# Fitting a minibinder to a transcriptional antiterminator

How can a small protein cover exposed hydrocarbon while satisfying the charges around it? This site, on a transcriptional antiterminator from Pseudoalteromonas phenolica, places helical isoleucines among acidic and basic side chains, with strands alongside.

Target sequence: MSKQLDCNVHDYFEIICIRKSWVTVTTKAGENFSGEAHDIALNSAKQELLMLKNTTAEIGILLTEVARLHAHDNAIAQHNFLINIT

The starting 85-residue minibinder: SSELNYALGRLLLYVMRRMGALSKELEELARRLRQGRVEISEDNVRAFLSLFREARKIAPPEDYPFVRRVKRRFREEYSRYERLQ

Co-folded model of the target and the binder:
Amino acid sequence: MSKQLDCNVHDYFEIICIRKSWVTVTTKAGENFSGEAHDIALNSAKQELLMLKNTTAEIGILLTEVARLHAHDNAIAQHNFLINIT
Amino acid sequence: SSELNYALGRLLLYVMRRMGALSKELEELARRLRQGRVEISEDNVRAFLSLFREARKIAPPEDYPFVRRVKRRFREEYSRYERLQ
């Protein structure tokens, strides 16, 4: 796991939304979702969702379901990283 | 911007009132806000992340919209900063 920022796990979710980073999220179930991170939203049950958008859709992924967060192919090299959450 | 400084100041006050104290990082951010010396940069992003982290730890769900609105304002200003680089 790359440690390019001195942050806790939630900080990584915050920073990708600040930077609007391109990310691929792998869920605990093994599903992959890719897109530009742009928000941490709440569903009706007050659970936090990472909001990704790409050319075809906007999707929300529960933060608690994320096993791996991979920021990649972003123009600024320091914005790219890989962390395993579980 | 003065609007972001106001929003950050309100969030800092919120955190201080609920915890009774601020960490060293947040005390420095508060000092810079009072002096009007808050600027957005990669060097400063850690202090803002610390504020958001502390607010998240203490805020009950009913306060999440307030915290989220401050975070959205910050993201808007950060995007403007990045475009100027």

All structures and binding outcomes here are computed, and none is measured. Each mutant is compared with the parent sequence, meaning the best design so far.

## L to F at position 49, K to Q at position 57

Where does this mutant land relative to the parent sequence?

Prediction: Above it, so both replacements carry forward. On binder helix 3, L49 touches target E14 and I15, while the larger F49 also reaches D11 and I18. Binder Q57 forms backbone hydrogen bonds with target K46, where K57 has no steady contact. The pose shifts: binder R53 trades target D11 for E48, and binder R46 takes up D11. Neither replacement can claim the credit alone.

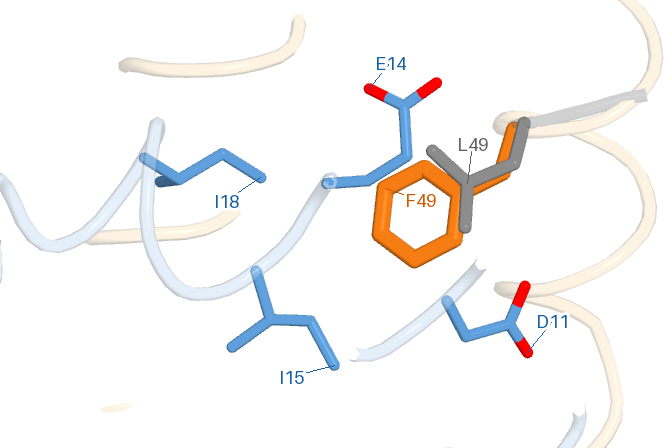
L to F at position 49 near target D11, E14, I15 and I18, with the old binder overlaid on the new pose (old side chain gray, new orange, target blue). Each close-up shows one of several predicted models, with close polar atoms joined by dashes; the discussion ignores those that don't recur across predictions.

## R to K at position 75, E to L at position 82

How would these replacements change the predicted interaction?

Prediction: They would weaken it greatly, leaving no reliable pose. On the parent's helix 4, R75 contacts target I18 and the H38 backbone, and E82 pairs with target R19. Lysine offers fewer hydrogen bonds and leucine has no charge, so either could be responsible.

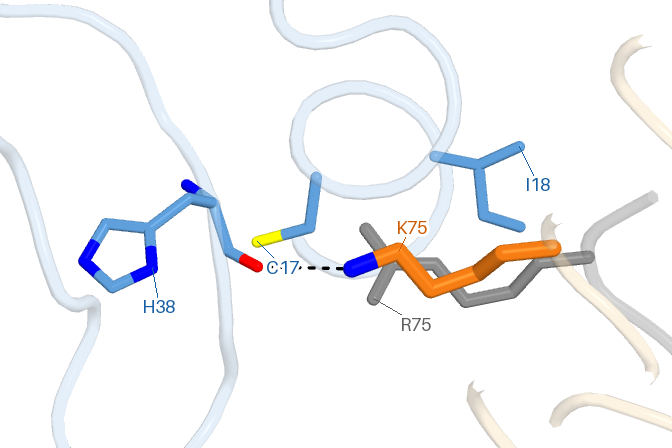
R to K at position 75 near target C17, I18 and H38.

## Y to H at position 78

Would I regret ordering this mutant?

Prediction: Probably; binding gets much worse, and the binder cannot be placed confidently. The parent's Y78, on helix 4, rests against target I18. A smaller, more polar ring presumably covers that hydrocarbon poorly.

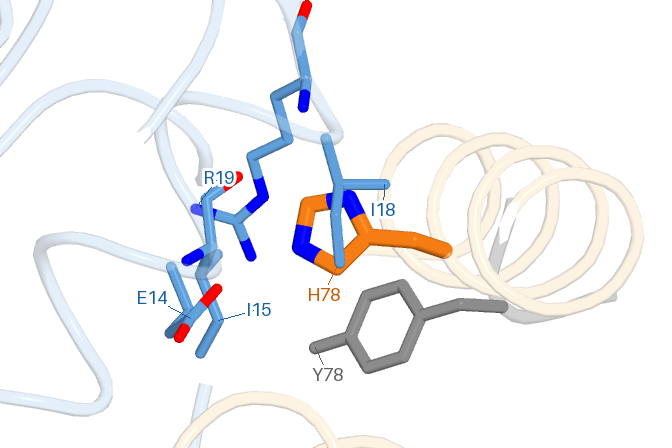
Y to H at position 78, overlaid on the parent's pose near target E14, I15, I18 and R19.

## F to L at position 49, R to M at position 53, Y to T at position 78

Does predicted binding go down?

Prediction: Yes, steeply, and no dependable pose emerges. The binder gives up two rings that cover the target's isoleucines, plus the charge that pairs with target E48. Their separate costs are unknown.

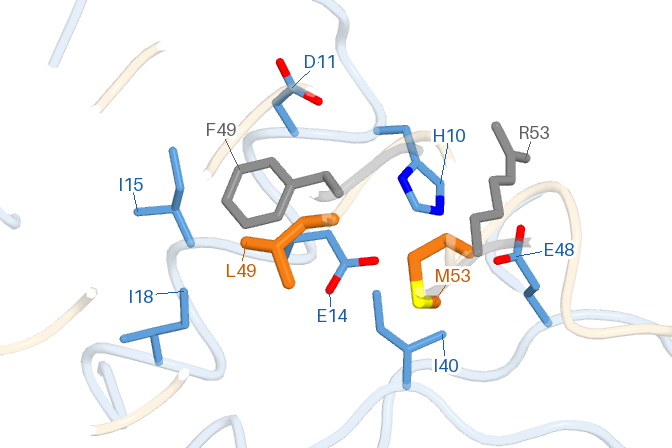
F to L at position 49 and R to M at position 53, overlaid on the parent's pose near target H10, I15, I18 and E48.

## R to H at position 53

True or false: this replacement would impair recognition.

Prediction: True, severely. Binder R53 lies against target H10 and E48 and forms a salt bridge with the latter. H53 manages only a hydrogen bond to E48, perhaps because it is too short to fill the space.

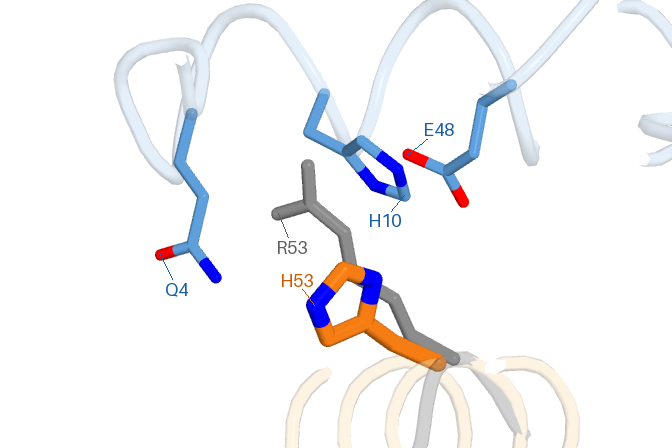
R to H at position 53 near target Q4, H10 and E48.

## R to Y at position 46, R to L at position 53, R to E at position 56

How does this mutant rank against the parent sequence?

Prediction: Far below it, with no trustworthy pose. These helix 3 arginines form the parent's salt bridges to target D11, E14 and E48. Removing them and adding a negative charge probably suits this acidic surface badly.

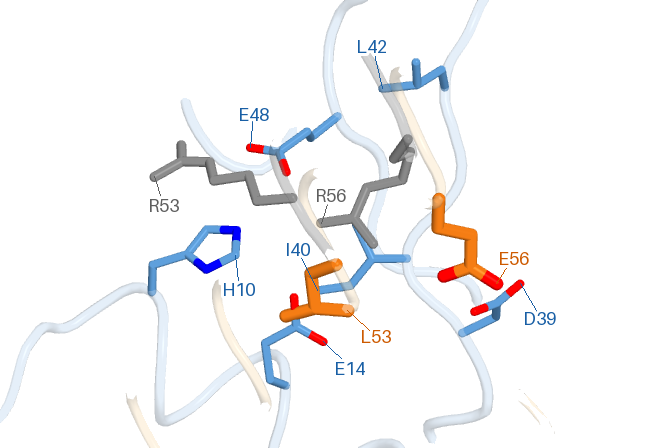
R to E at position 56 and R to L at position 53, overlaid on the parent's pose near target H10, E14 and E48.

## R to H at position 46

What would this do to the modelled interaction?

Prediction: It would strengthen it greatly, and this mutant becomes the parent sequence. Binder R46 touches target C7 and forms a salt bridge with D11. H46 nestles against both and hydrogen-bonds to D11, suggesting that a compact polar ring fits better. Elsewhere, binder R56 gains hydrogen bonds with target I40 and K46, and binder K71 switches from target D39 to E14.

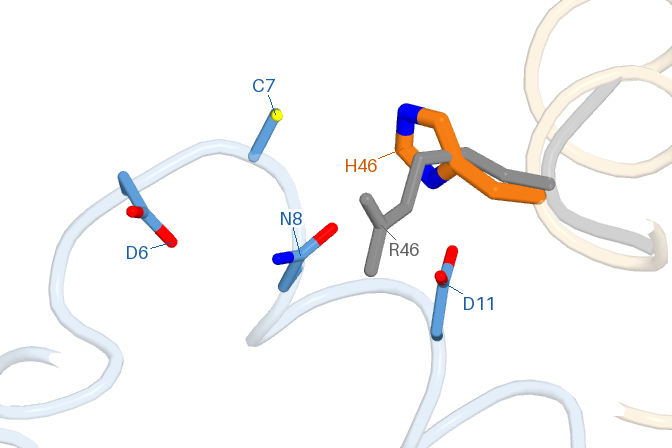
R to H at position 46 near target D6, C7, N8 and D11.

## E to G at position 39, S to A at position 79

Is this an order I would regret?

Prediction: Probably; binding falls sharply. Binder position 39, in a loop, has no steady target contact either way, and position 79 only grazes target I18. Binder R56 loses its hydrogen bond to target I40 and binder Y78 leaves target I15, but the local contacts do not explain why.

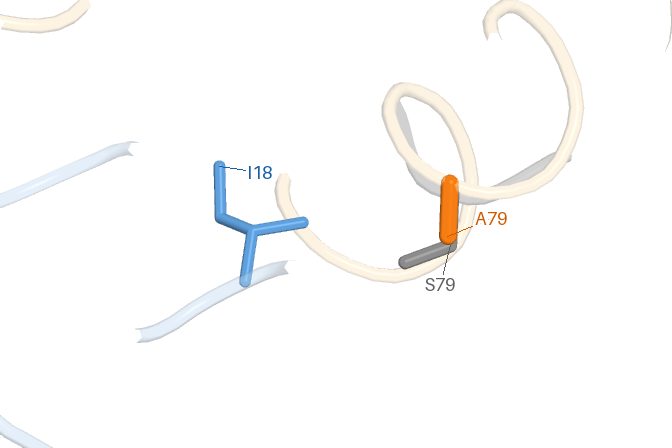
S to A at position 79 near target I18.

## L to D at position 13, R to E at position 68, K to R at position 71

Is binding expected to drop?

Prediction: No, it rises, and all three replacements enter the parent sequence. On binder helix 4, K71 pairs with target E14 alone, while R71 bridges E14 and D39, as arginine's broad charged tip allows. This plausibly helps, though it is not tested separately. Binder positions 13 and 68 have no lasting target contact before or after.

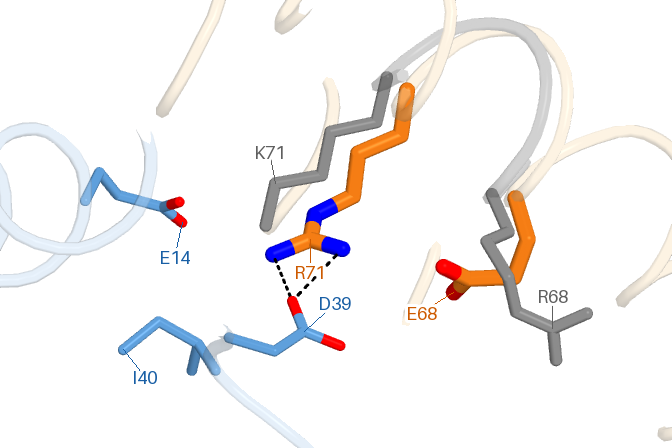
K to R at position 71 and R to E at position 68 near target E14, D39 and I40.

## F to L at position 49, E to K at position 82

Is it true that recognition would suffer?

Prediction: Yes, badly, and the pose becomes uncertain. The binder loses the ring spanning target D11, E14, I15 and I18, and reverses the charge that pairs with target R19. Either could hurt.

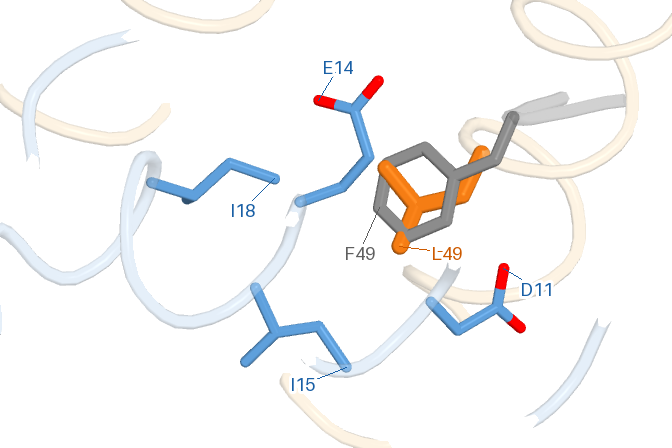
F to L at position 49 near target D11, E14, I15 and I18.

## R to Y at position 53, R to I at position 56, Y to D at position 64

Where does this mutant stand?

Prediction: Far below the parent sequence, without a credible pose. The parent's R53 engages target H10 and E48, its R56 hydrogen-bonds to the target I40 backbone, and its Y64 brushes target K46. Isoleucine's side chain cannot make that hydrogen bond, which is one possible cause.

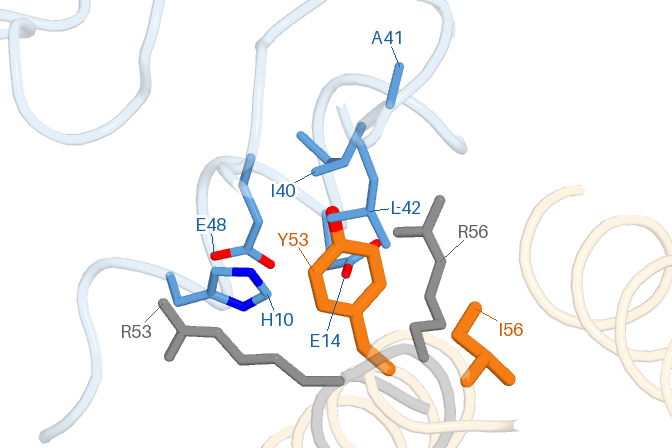
R to I at position 56 and R to Y at position 53, overlaid on the parent's pose near target H10, I40, L42 and E48.

## L to Q at position 8, V to A at position 38, R to A at position 80

How would the computed interaction respond?

Prediction: It would weaken. None of these binder positions steadily touches the target, before or after. Binder E82 loses its packing against target R19, but the contacts offer no direct explanation.

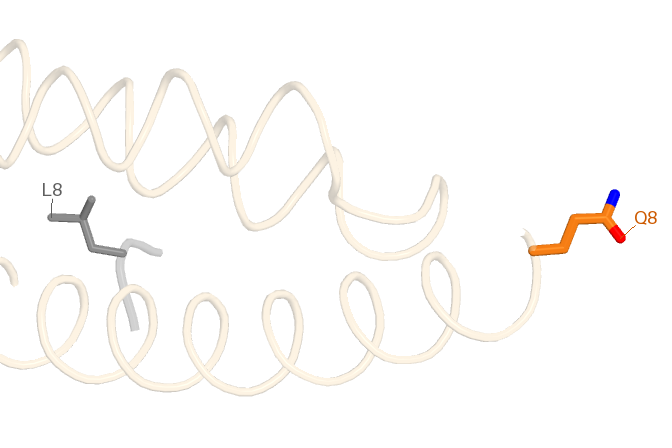
L to Q at position 8, with the old binder overlaid on the new pose and no target residue close enough to draw.

## A to V at position 59

Would ordering this one be a mistake?

Prediction: Probably; binding gets worse. The backbone of binder A59, in a loop, hydrogen-bonds to target K46, whereas V59 hardly reaches it. The branched side chain may disturb the loop's approach.

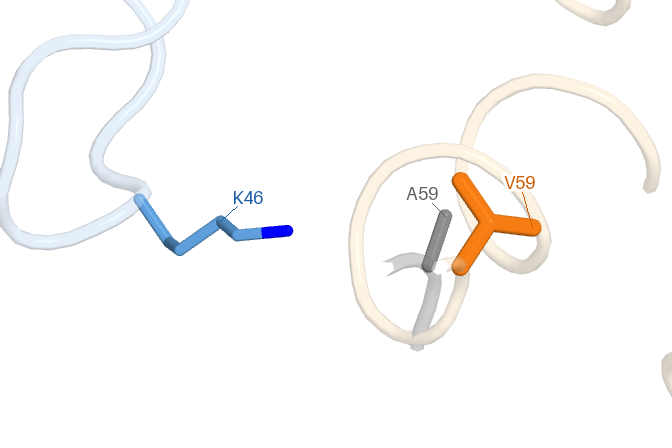
A to V at position 59 near target K46.

## R to Y at position 53, E to D at position 82

Does modelled binding decline?

Prediction: No, it stays about level, and the parent sequence is retained. Binder Y53 still lies against target E48, though the salt bridge and the H10 contacts disappear. Binder D82 keeps the salt bridge to target R19. Charge at position 53 therefore seems dispensable here, perhaps because tyrosine supplies enough bulk.

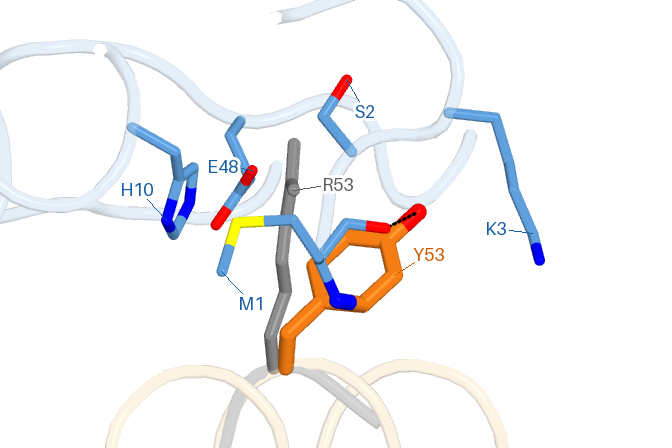
R to Y at position 53 near target M1, S2, K3, H10 and E48.

## I to L at position 58

True or false: recognition would be impaired.

Prediction: False; it holds roughly steady, and the parent sequence stays. Both isomers, at the end of binder helix 3, only skim target K46, so little changes.

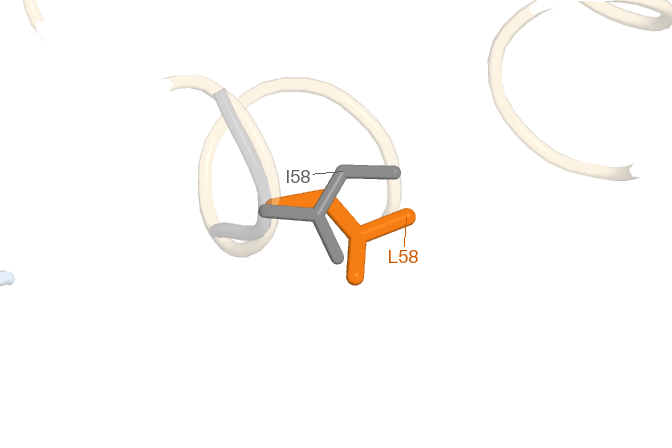
I to L at position 58, with no target residue close enough to draw.

## F to Y at position 49, R to L at position 53, Q to W at position 57

Where does this mutant fall relative to the parent sequence?

Prediction: Far below it, with no convincing pose. The binder may suffer from a hydroxyl near target I15 and I18, from losing its polar contacts with target H10 and E48, or from added bulk beside target K46.

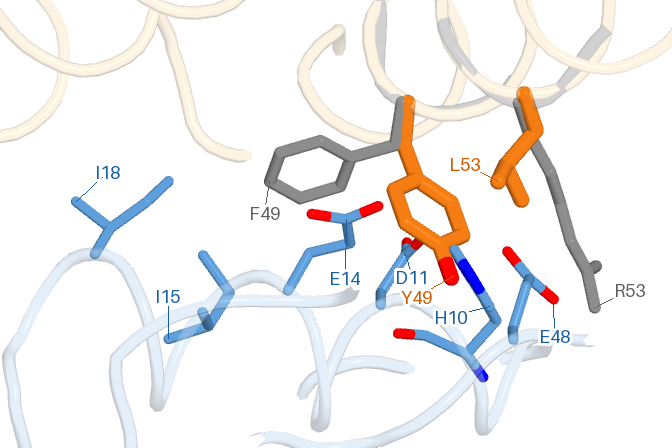
F to Y at position 49 and R to L at position 53, overlaid on the parent's pose near target H10, I15, I18 and E48.

## Y to F at position 64, Y to K at position 78, E to G at position 82

How would these replacements alter the predicted interaction?

Prediction: They would weaken it greatly. Binder F64 gains contact with target L42, but K78 scarcely touches target I18, where Y78 covers both I15 and I18. Binder G82 abandons target R19. The losses probably outweigh the gain.

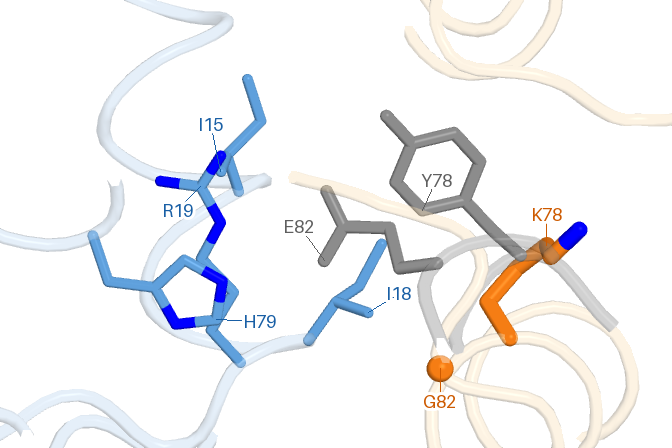
Y to K at position 78 and E to G at position 82 near target I15, I18, R19 and H79.

## E to K at position 82

Would I be sorry to have ordered this?

Prediction: Probably; binding gets much worse. Binder E82 forms a salt bridge with target R19, while K82 makes no steady contact, likely because the like charges repel. This reversal alone is enough for a large predicted loss.

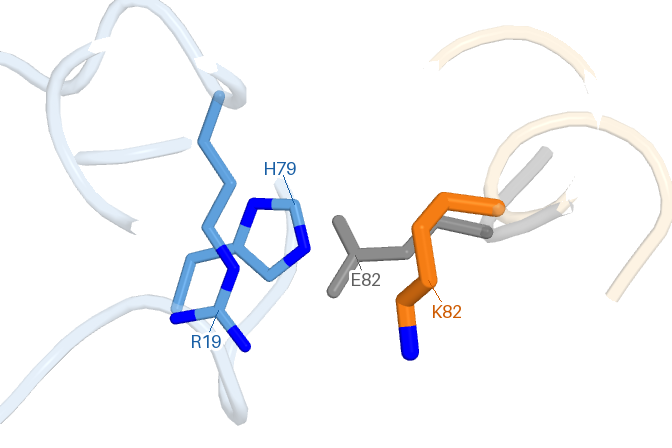
E to K at position 82 near target R19 and H79.

## What the predictions favor

The best design carries D13, H46, F49, Q57, E68 and R71. It has a confidently modelled interface and is predicted to bind far better than the start.

Final sequence: SSELNYALGRLLDYVMRRMGALSKELEELARRLRQGRVEISEDNVHAFFSLFREARQIAPPEDYPFVERVRRRFREEYSRYERLQ

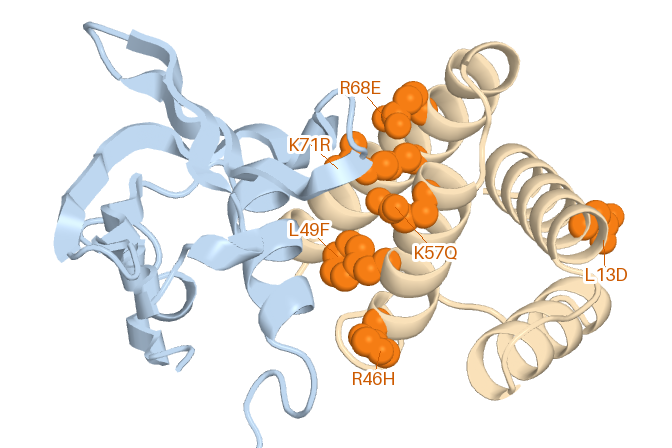
The final complex, with the target pale blue, the binder pale orange and side chains that differ from the start as orange spheres.

The predictions favor aromatic cover for target I15 and I18, supplied by binder F49 and Y78, and a compact hydrogen-bonding histidine at position 46 against target D11. Position 82 needs an acid facing target R19. Position 53 suits arginine beside target H10 and E48, although tyrosine is tolerated alongside D82.

Binder R71 and R75 answer the target's acidic E14 and D39, while binder R56, Q57 and A59 hydrogen-bond along the strand carrying target I40 and K46. Of these, only A59 is replaced on its own, so the others' individual worth is less certain.

The predictions argue against histidine at binder positions 53 and 78, valine at 59, lysine at 82, and stripping several arginines from helix 3 together. Even replacements away from the interface can lower predicted binding.